Editing a nanobody against FAM72A

The target is the vertebrate protein FAM72A: MSTSNFKNKCVTQVNCIYCDSLLCTRGMKAVLLADTEIELFSTDMPPNRTVDFVAGCYSTESCKCKLRDIACLKCGNVVGYHVVAPCKPCLLSCNNGHFWMFNSEAVSTINRLDASGLNLLLWGDLPELEGSEDESPDSLSDEEYLR

The starting binder is a nanobody (VHH): QVQLQESGGGLVQAGGSLRLSCAASGNTDSISWTGWYRQAPGKERELVASIFSSGNTNYADSVKGRFTISRDNAKNTVYLQMNSLKPEDTAVYYCAARYYTGGLLNYLLRRRKLYWGQGTQVTVSS

Structure prediction before any mutation:
Amino acid sequence: MSTSNFKNKCVTQVNCIYCDSLLCTRGMKAVLLADTEIELFSTDMPPNRTVDFVAGCYSTESCKCKLRDIACLKCGNVVGYHVVAPCKPCLLSCNNGHFWMFNSEAVSTINRLDASGLNLLLWGDLPELEGSEDESPDSLSDEEYLR
Amino acid sequence: QVQLQESGGGLVQAGGSLRLSCAASGNTDSISWTGWYRQAPGKERELVASIFSSGNTNYADSVKGRFTISRDNAKNTVYLQMNSLKPEDTAVYYCAARYYTGGLLNYLLRRRKLYWGQGTQVTVSS
Repeated sequence: MSTSNFKNKCVTQVNCIYCDSLLCTRGMKAVLLADTEIELFSTDMPPNRTVDFVAGCYSTESCKCKLRDIACLKCGNVVGYHVVAPCKPCLLSCNNGHFWMFNSEAVSTINRLDASGLNLLLWGDLPELEGSEDESPDSLSDEEYLR
Repeated sequence: QVQLQESGGGLVQAGGSLRLSCAASGNTDSISWTGWYRQAPGKERELVASIFSSGNTNYADSVKGRFTISRDNAKNTVYLQMNSLKPEDTAVYYCAARYYTGGLLNYLLRRRKLYWGQGTQVTVSS
């Protein structure tokens, strides 16, 4: 199952490249499905205390997803975007269920270590987030695609 | 283009209060983030407080609990209320703002230089 492929991905700490503020401790390296040259770090935990929205919503040329840019709460530089409303094709092909994206060129990252300090922390080692367990649609793709 | 004008600086005794204002004019519709910086003699400019149009704020540890940033969207003005002032708060205070355009444009088009005001002197005597 492609879901097991995410278990072996490293968990990353994501910092704003401009001011070094911590943005996220649960990053997952990924690539944009519409353009695999664009590298992203996605997360399942909303970065409510580290970013804010800027500008209005927009759609991409490649799909009808509704997106909104996010900026570092401290310095105001744009660091990524949030998928406010995924379009139906992207929702059906969603591979990791993450709706928060950091642009790799706007952040610096460090692979996190496990509790022993000797091994890389992997997504398979993380506890499940509160409240995510009972509403997962069975029809969502587990393949590694981002919106 | 955006123009920023600070006011409200001056001389105050330790323990006193001042309120700085940053009035924005020009094309202000796409400004969502405003910050107050300060620069003491011989030191680098540092961010002390920032605010988004949403009302979300951030503060440097050295001013938490003493300074409050706020905004009046109708006047396109951001305020810095400075209470319990200390001599180490003495600095030139600068207002800065970021202009945003949405889209999947490359990072260079999304990253904007700060627009700066001229600065206002705050001097806290002991």

Residues are numbered sequentially along each chain, without an antibody numbering scheme. All structures and binding effects here are computed, and none has been measured.

The starting nanobody gathers around the target loop running from L73 to V78. Binder residues W33 (CDR1), S50 (CDR2), and R98 and Y100 (CDR3) hydrogen-bond to this loop's backbone, while L47 (framework) and N58 (CDR2) lie against target K74. Alongside, binder F52 rests on neighbouring strands, and binder S54 and N56 hydrogen-bond to target D52. Every edit is in the binder, and each variant is compared with the parent sequence, the best design up to that point.

Variant 1. Should Y100K and G102E be adopted in CDR3, the target is predicted to be held far more weakly. Binder Y100 covers target V54 and V78 and hydrogen-bonds to the G76 backbone, while binder G102 grazes target A55 and D69. The variant has no reliable pose, so its new contacts are unknown. Lysine may cover the valines poorly, and glutamate may repel D69.

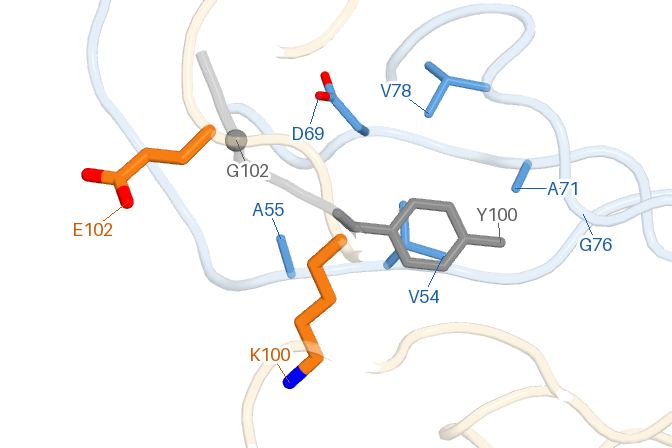
Y100K and G102E, laid onto the parent's pose near target V54, D69 and V78, with old side chains gray, new ones orange and target residues blue. In every panel, a dashed line is a polar contact in that particular model; the description keeps to bonds found in a majority of the models.

Variant 2. With F52V in CDR2 and R98M in CDR3, the binder is expected to bind much less tightly. Binder F52 spans target D52, V54, A71, C72 and L73, a broad surface for a small valine to fill. Binder R98 hydrogen-bonds to target N77 and the C75 backbone, which methionine's side chain cannot reproduce. Either loss could explain why no convincing complex emerges.

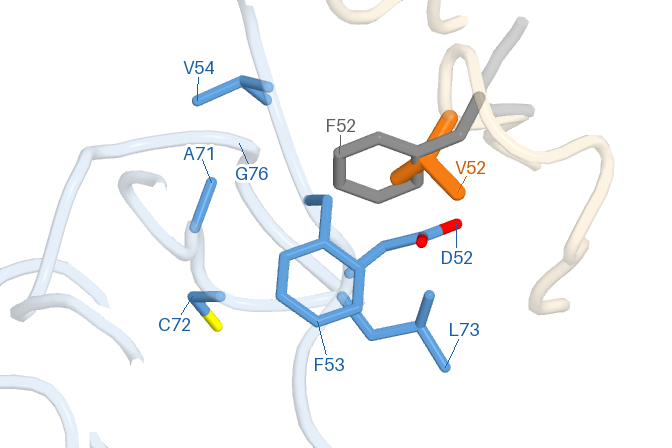
F52V, laid onto the parent's pose beside target V54, A71 and L73.

Variant 3. Carrying Y100Q and Y107H in CDR3, the modelled complex appears far less stable than the parent's, and its arrangement is uncertain. Glutamine can hydrogen-bond but offers no ring to lay over target V54 and V78. Histidine also shrinks the side chain that meets target N103, so the two effects cannot be separated.

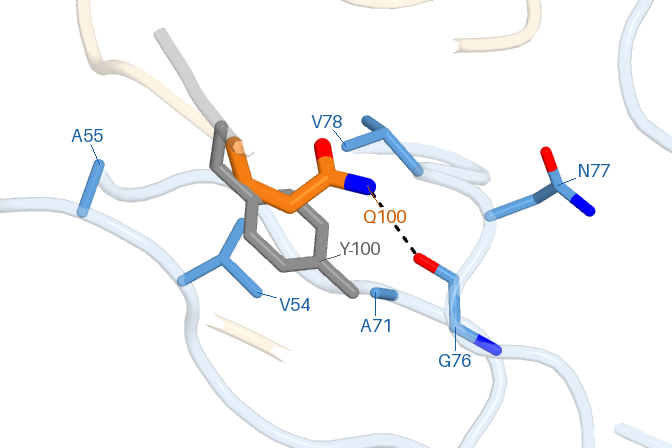
Y100Q with target V54, G76 and V78.

Variant 4. Consider F52K and N56K in CDR2 with G103H in CDR3, which together greatly worsen predicted binding. Lysines near the acidic target D52 might seem attractive, but they replace F52's packing and N56's hydrogen bond. Histidine adds bulk where binder G103 skims target Y58 and D69. With no dependable pose, the likely lesson is that opposite charge alone cannot replace fit.

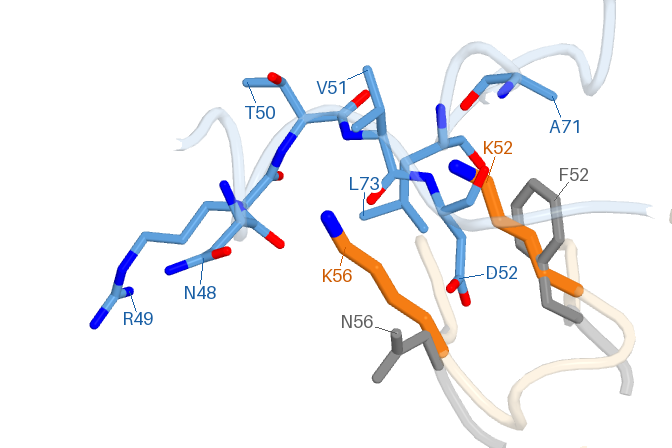
F52K and N56K, laid onto the parent's pose near target R49, D52 and L73.

Variant 5. For N56V in CDR2 with Y100R in CDR3, the computed call is far worse. Valine's side chain cannot donate asparagine's hydrogen bond to target D52, and arginine puts a flexible, charged group where tyrosine covered nonpolar target residues. Both are plausible costs, though the model cannot place this variant firmly.

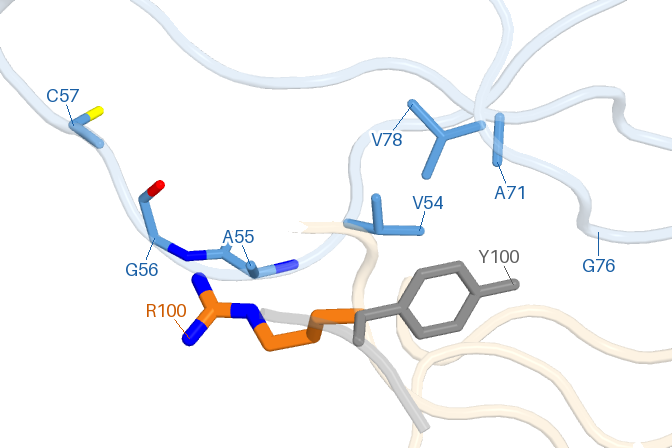
Y100R, laid onto the parent's pose near target V54, A55 and V78.

Variant 6. Should R98I and Y100D be adopted, the target is expected to be held much more weakly. Both original CDR3 residues hydrogen-bond to the target loop's backbone, at C75 and G76 respectively. Isoleucine has no polar group, and aspartate is short and costly to bury against valines. Losing both grips may be why no clear binding mode remains.

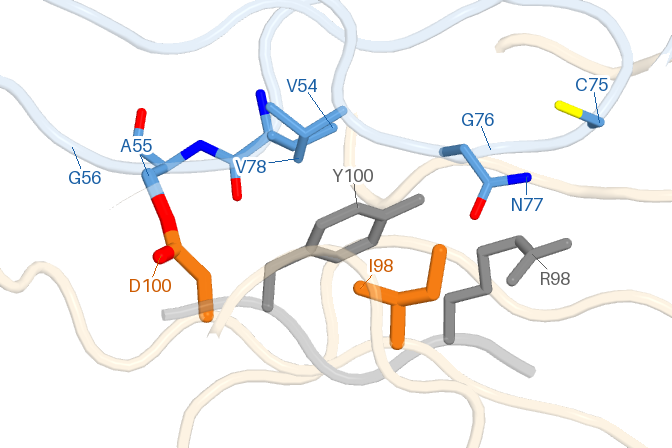
R98I and Y100D with target V54, C75, G76 and N77.

Variant 7. With Y100S and G103L in CDR3, the binder is predicted to bind far less tightly, and its placement is unresolved. Serine keeps a hydroxyl but lacks tyrosine's reach and ring, while leucine may crowd target Y58. Lysine, glutamine, arginine, aspartate and serine at binder position 100 have now all fared badly. That suggests the ring matters, although each came with another edit.

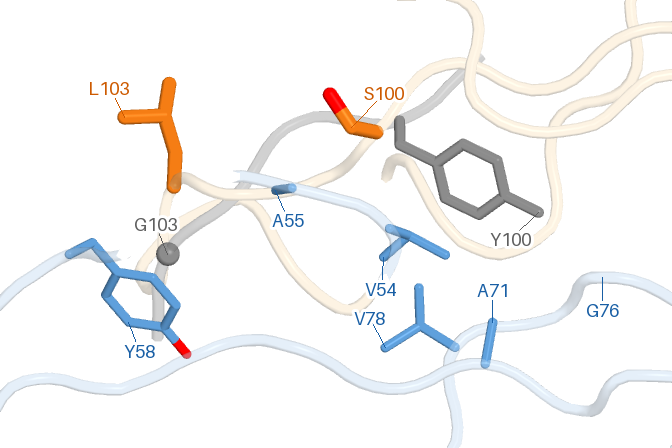
Y100S and G103L with target V54, Y58 and V78.

Variant 8. Carrying S50N in CDR2 and G103V in CDR3, the computed complex appears much less stable than the parent's. Binder S50 hydrogen-bonds to the backbone of target K74, a close approach that may leave no room for asparagine. Branched valine could also restrict CDR3 where glycine lets it bend. No trustworthy pose is available to distinguish these explanations.

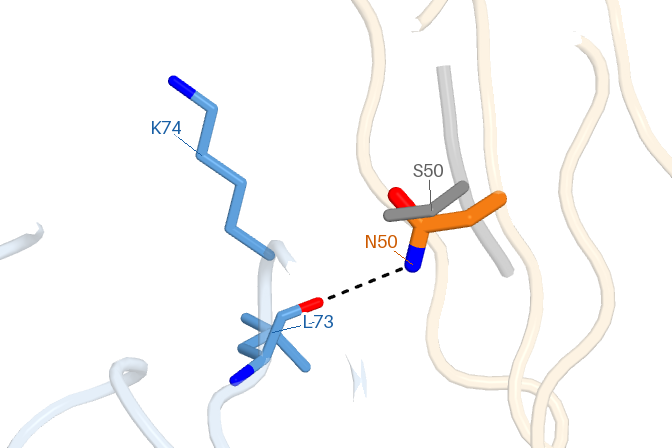
S50N beside target L73 and K74.

Variant 9. Consider F52S in CDR2 and L104Q in CDR3, which sharply worsen predicted binding and leave the pose in doubt. Binder L104 only brushes target Y58, whereas F52 makes extensive contact, so the lost phenylalanine is the likelier cause. Valine and lysine at this position also accompanied large losses, consistent with a need for a broad nonpolar face.

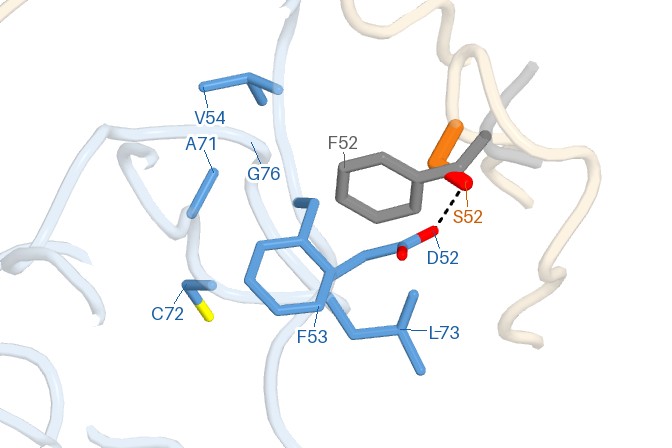
F52S with target D52, V54, A71 and L73.

Variant 10. For N58Y in CDR2 with G103N in CDR3, the computed call is better. Binder position 58 still lies against target K74, now with an aromatic ring, which suits lysine's long hydrocarbon stem and positive tip. At binder position 103, glycine's glancing contact becomes asparagine packed against the target's own Y58. Either could contribute, and both edits enter the parent sequence.

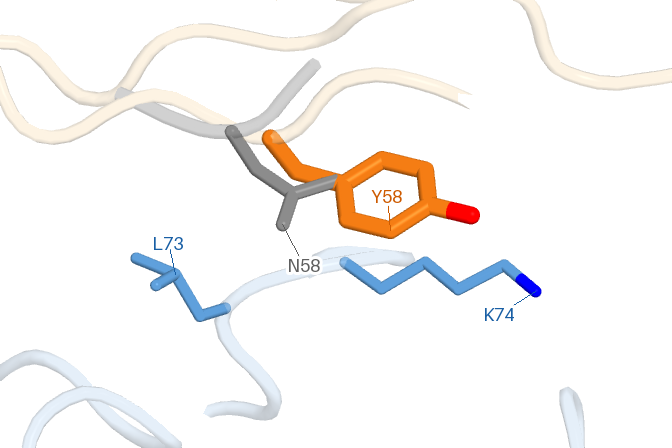
N58Y beside target L73 and K74.

Variant 11. Should Y58K in CDR2 and L109I in CDR3 be adopted, the target is predicted to be held far more weakly. Binder L109 has no lasting target contact, so suspicion falls on replacing the ring beside target K74 with another positive charge. Repulsion is a reasonable inference, but the variant yields no reliable pose to confirm it.

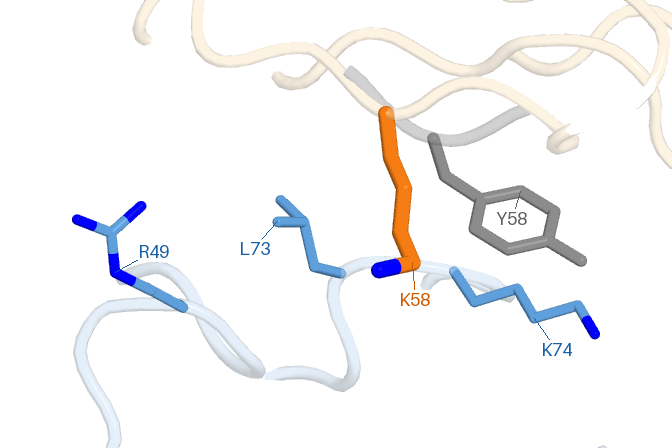
Y58K with target R49, L73 and K74.

Variant 12. With W33S in CDR1 and N103S and L104Y in CDR3, the binder is expected to bind much less tightly. Binder W33 both hydrogen-bonds to the target K74 backbone and covers C75 and G76, which is too much for a serine to replace. The other edits alter packing on target Y58 and a faint touch on D69. The complex is poorly defined, and tryptophan's loss is only the leading suspect.

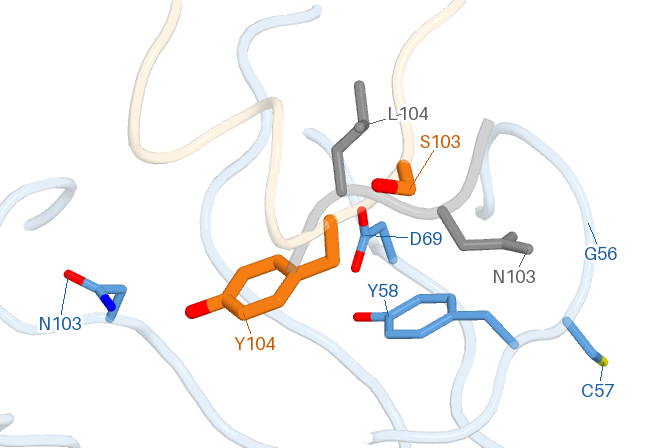
N103S and L104Y, laid onto the parent's pose near target Y58 and D69.

Variant 13. Carrying N103G and R112G in CDR3, the modelled complex appears more stable than the parent's. Binder position 103 gives up its packing on target Y58 and again just skims Y58 and D69. Neither arginine nor glycine at 112 holds a steady contact. The contacts do not explain the gain, but they show that asparagine's packing is dispensable here. Both edits are carried forward.

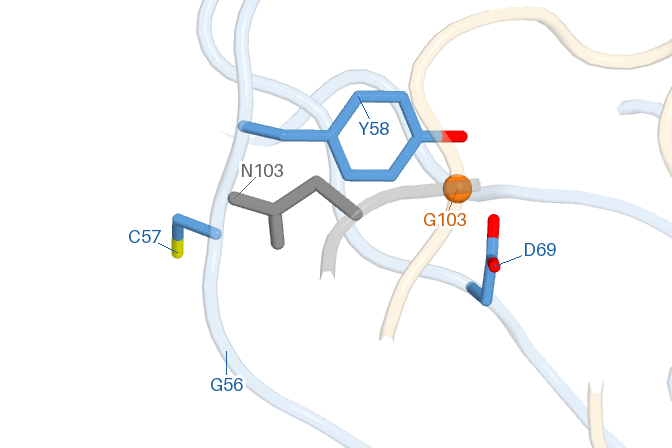
N103G near target Y58 and D69.

Variant 14. Consider Y58N in CDR2 and R111G in CDR3, which worsen predicted binding. Asparagine still meets target K74, but with less surface than tyrosine, and glycine loses arginine's light touch on target V78. Together with variants 10 and 11, this points toward tyrosine at binder position 58, without isolating its effect. The parent sequence stays unchanged.

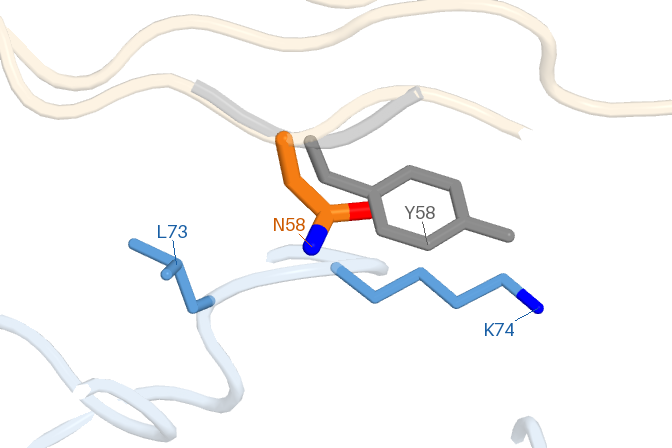
Y58N beside target L73 and K74.

Variant 15. For S32Y in CDR1 with G103N and G112T in CDR3, the computed call is better, and all three are kept. Binder Y32 retains serine's contact with target V54 and adds a hydrogen bond to the G76 backbone. Binder N103 now has no steady contact, and T112 grazes target V78. The pose also shifts. Binder Y100 gives up its G76 bond and V78 contact but gains target A55, binder F52 leaves target V54, and binder Y107 reaches target T60. Y32 seems to inherit part of Y100's role, though the gain belongs to the edits jointly.

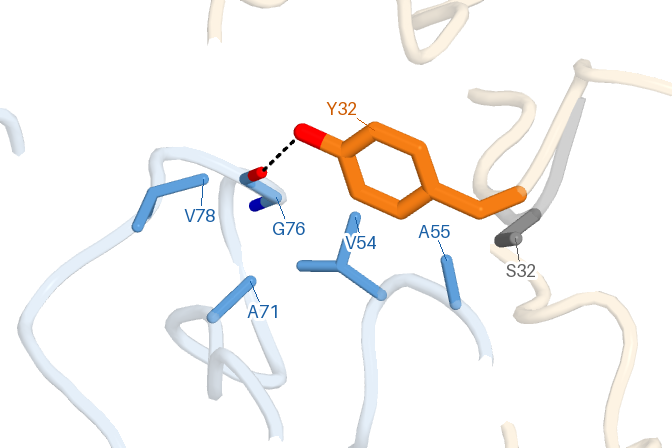
S32Y with target V54, A55, G76 and V78.

Variant 15 is the best design overall, predicted to bind far better than the start and modelled with a confident interface. Its net edits are S32Y, N58Y, G103N and R112T.

Its sequence is: QVQLQESGGGLVQAGGSLRLSCAASGNTDSIYWTGWYRQAPGKERELVASIFSSGNTYYADSVKGRFTISRDNAKNTVYLQMNSLKPEDTAVYYCAARYYTGNLLNYLLRRTKLYWGQGTQVTVSS

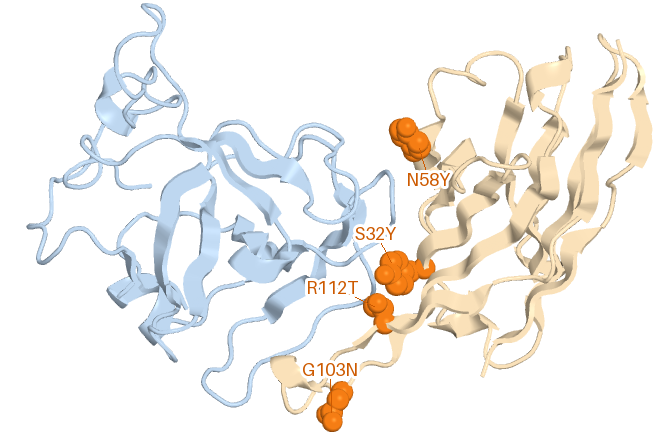
The final complex, with the target pale blue, the binder pale orange and side chains that differ from the start as orange spheres.

For FAM72A, the predictions favor a binder that hydrogen-bonds to the exposed backbone of the L73 to V78 loop and surrounds it with aromatic rings. Binder Y32, W33, S50 and R98 supply those bonds, with R98 also engaging target N77. Binder F52 provides a broad nonpolar face for target A71, C72 and L73, Y100 covers target V54 and A55, and binder Y58 joins L47 against target K74. Small polar side chains at binder positions 54 and 56 suit target D52. In the final model, binder R110 also forms a salt bridge with target D69 and both packs against and hydrogen-bonds to target Y58.

The predictions disfavor trading the rings at binder positions 33, 52 and 100 for small or charged side chains, removing hydrogen-bond donors at 56 and 98, enlarging S50, or placing lysine opposite target K74. Binder position 103 accepts glycine or asparagine, while histidine, leucine, valine and serine appear there only in variants with poor predicted binding. Because every variant combines edits, these preferences remain inferences, best supported where several variants agree.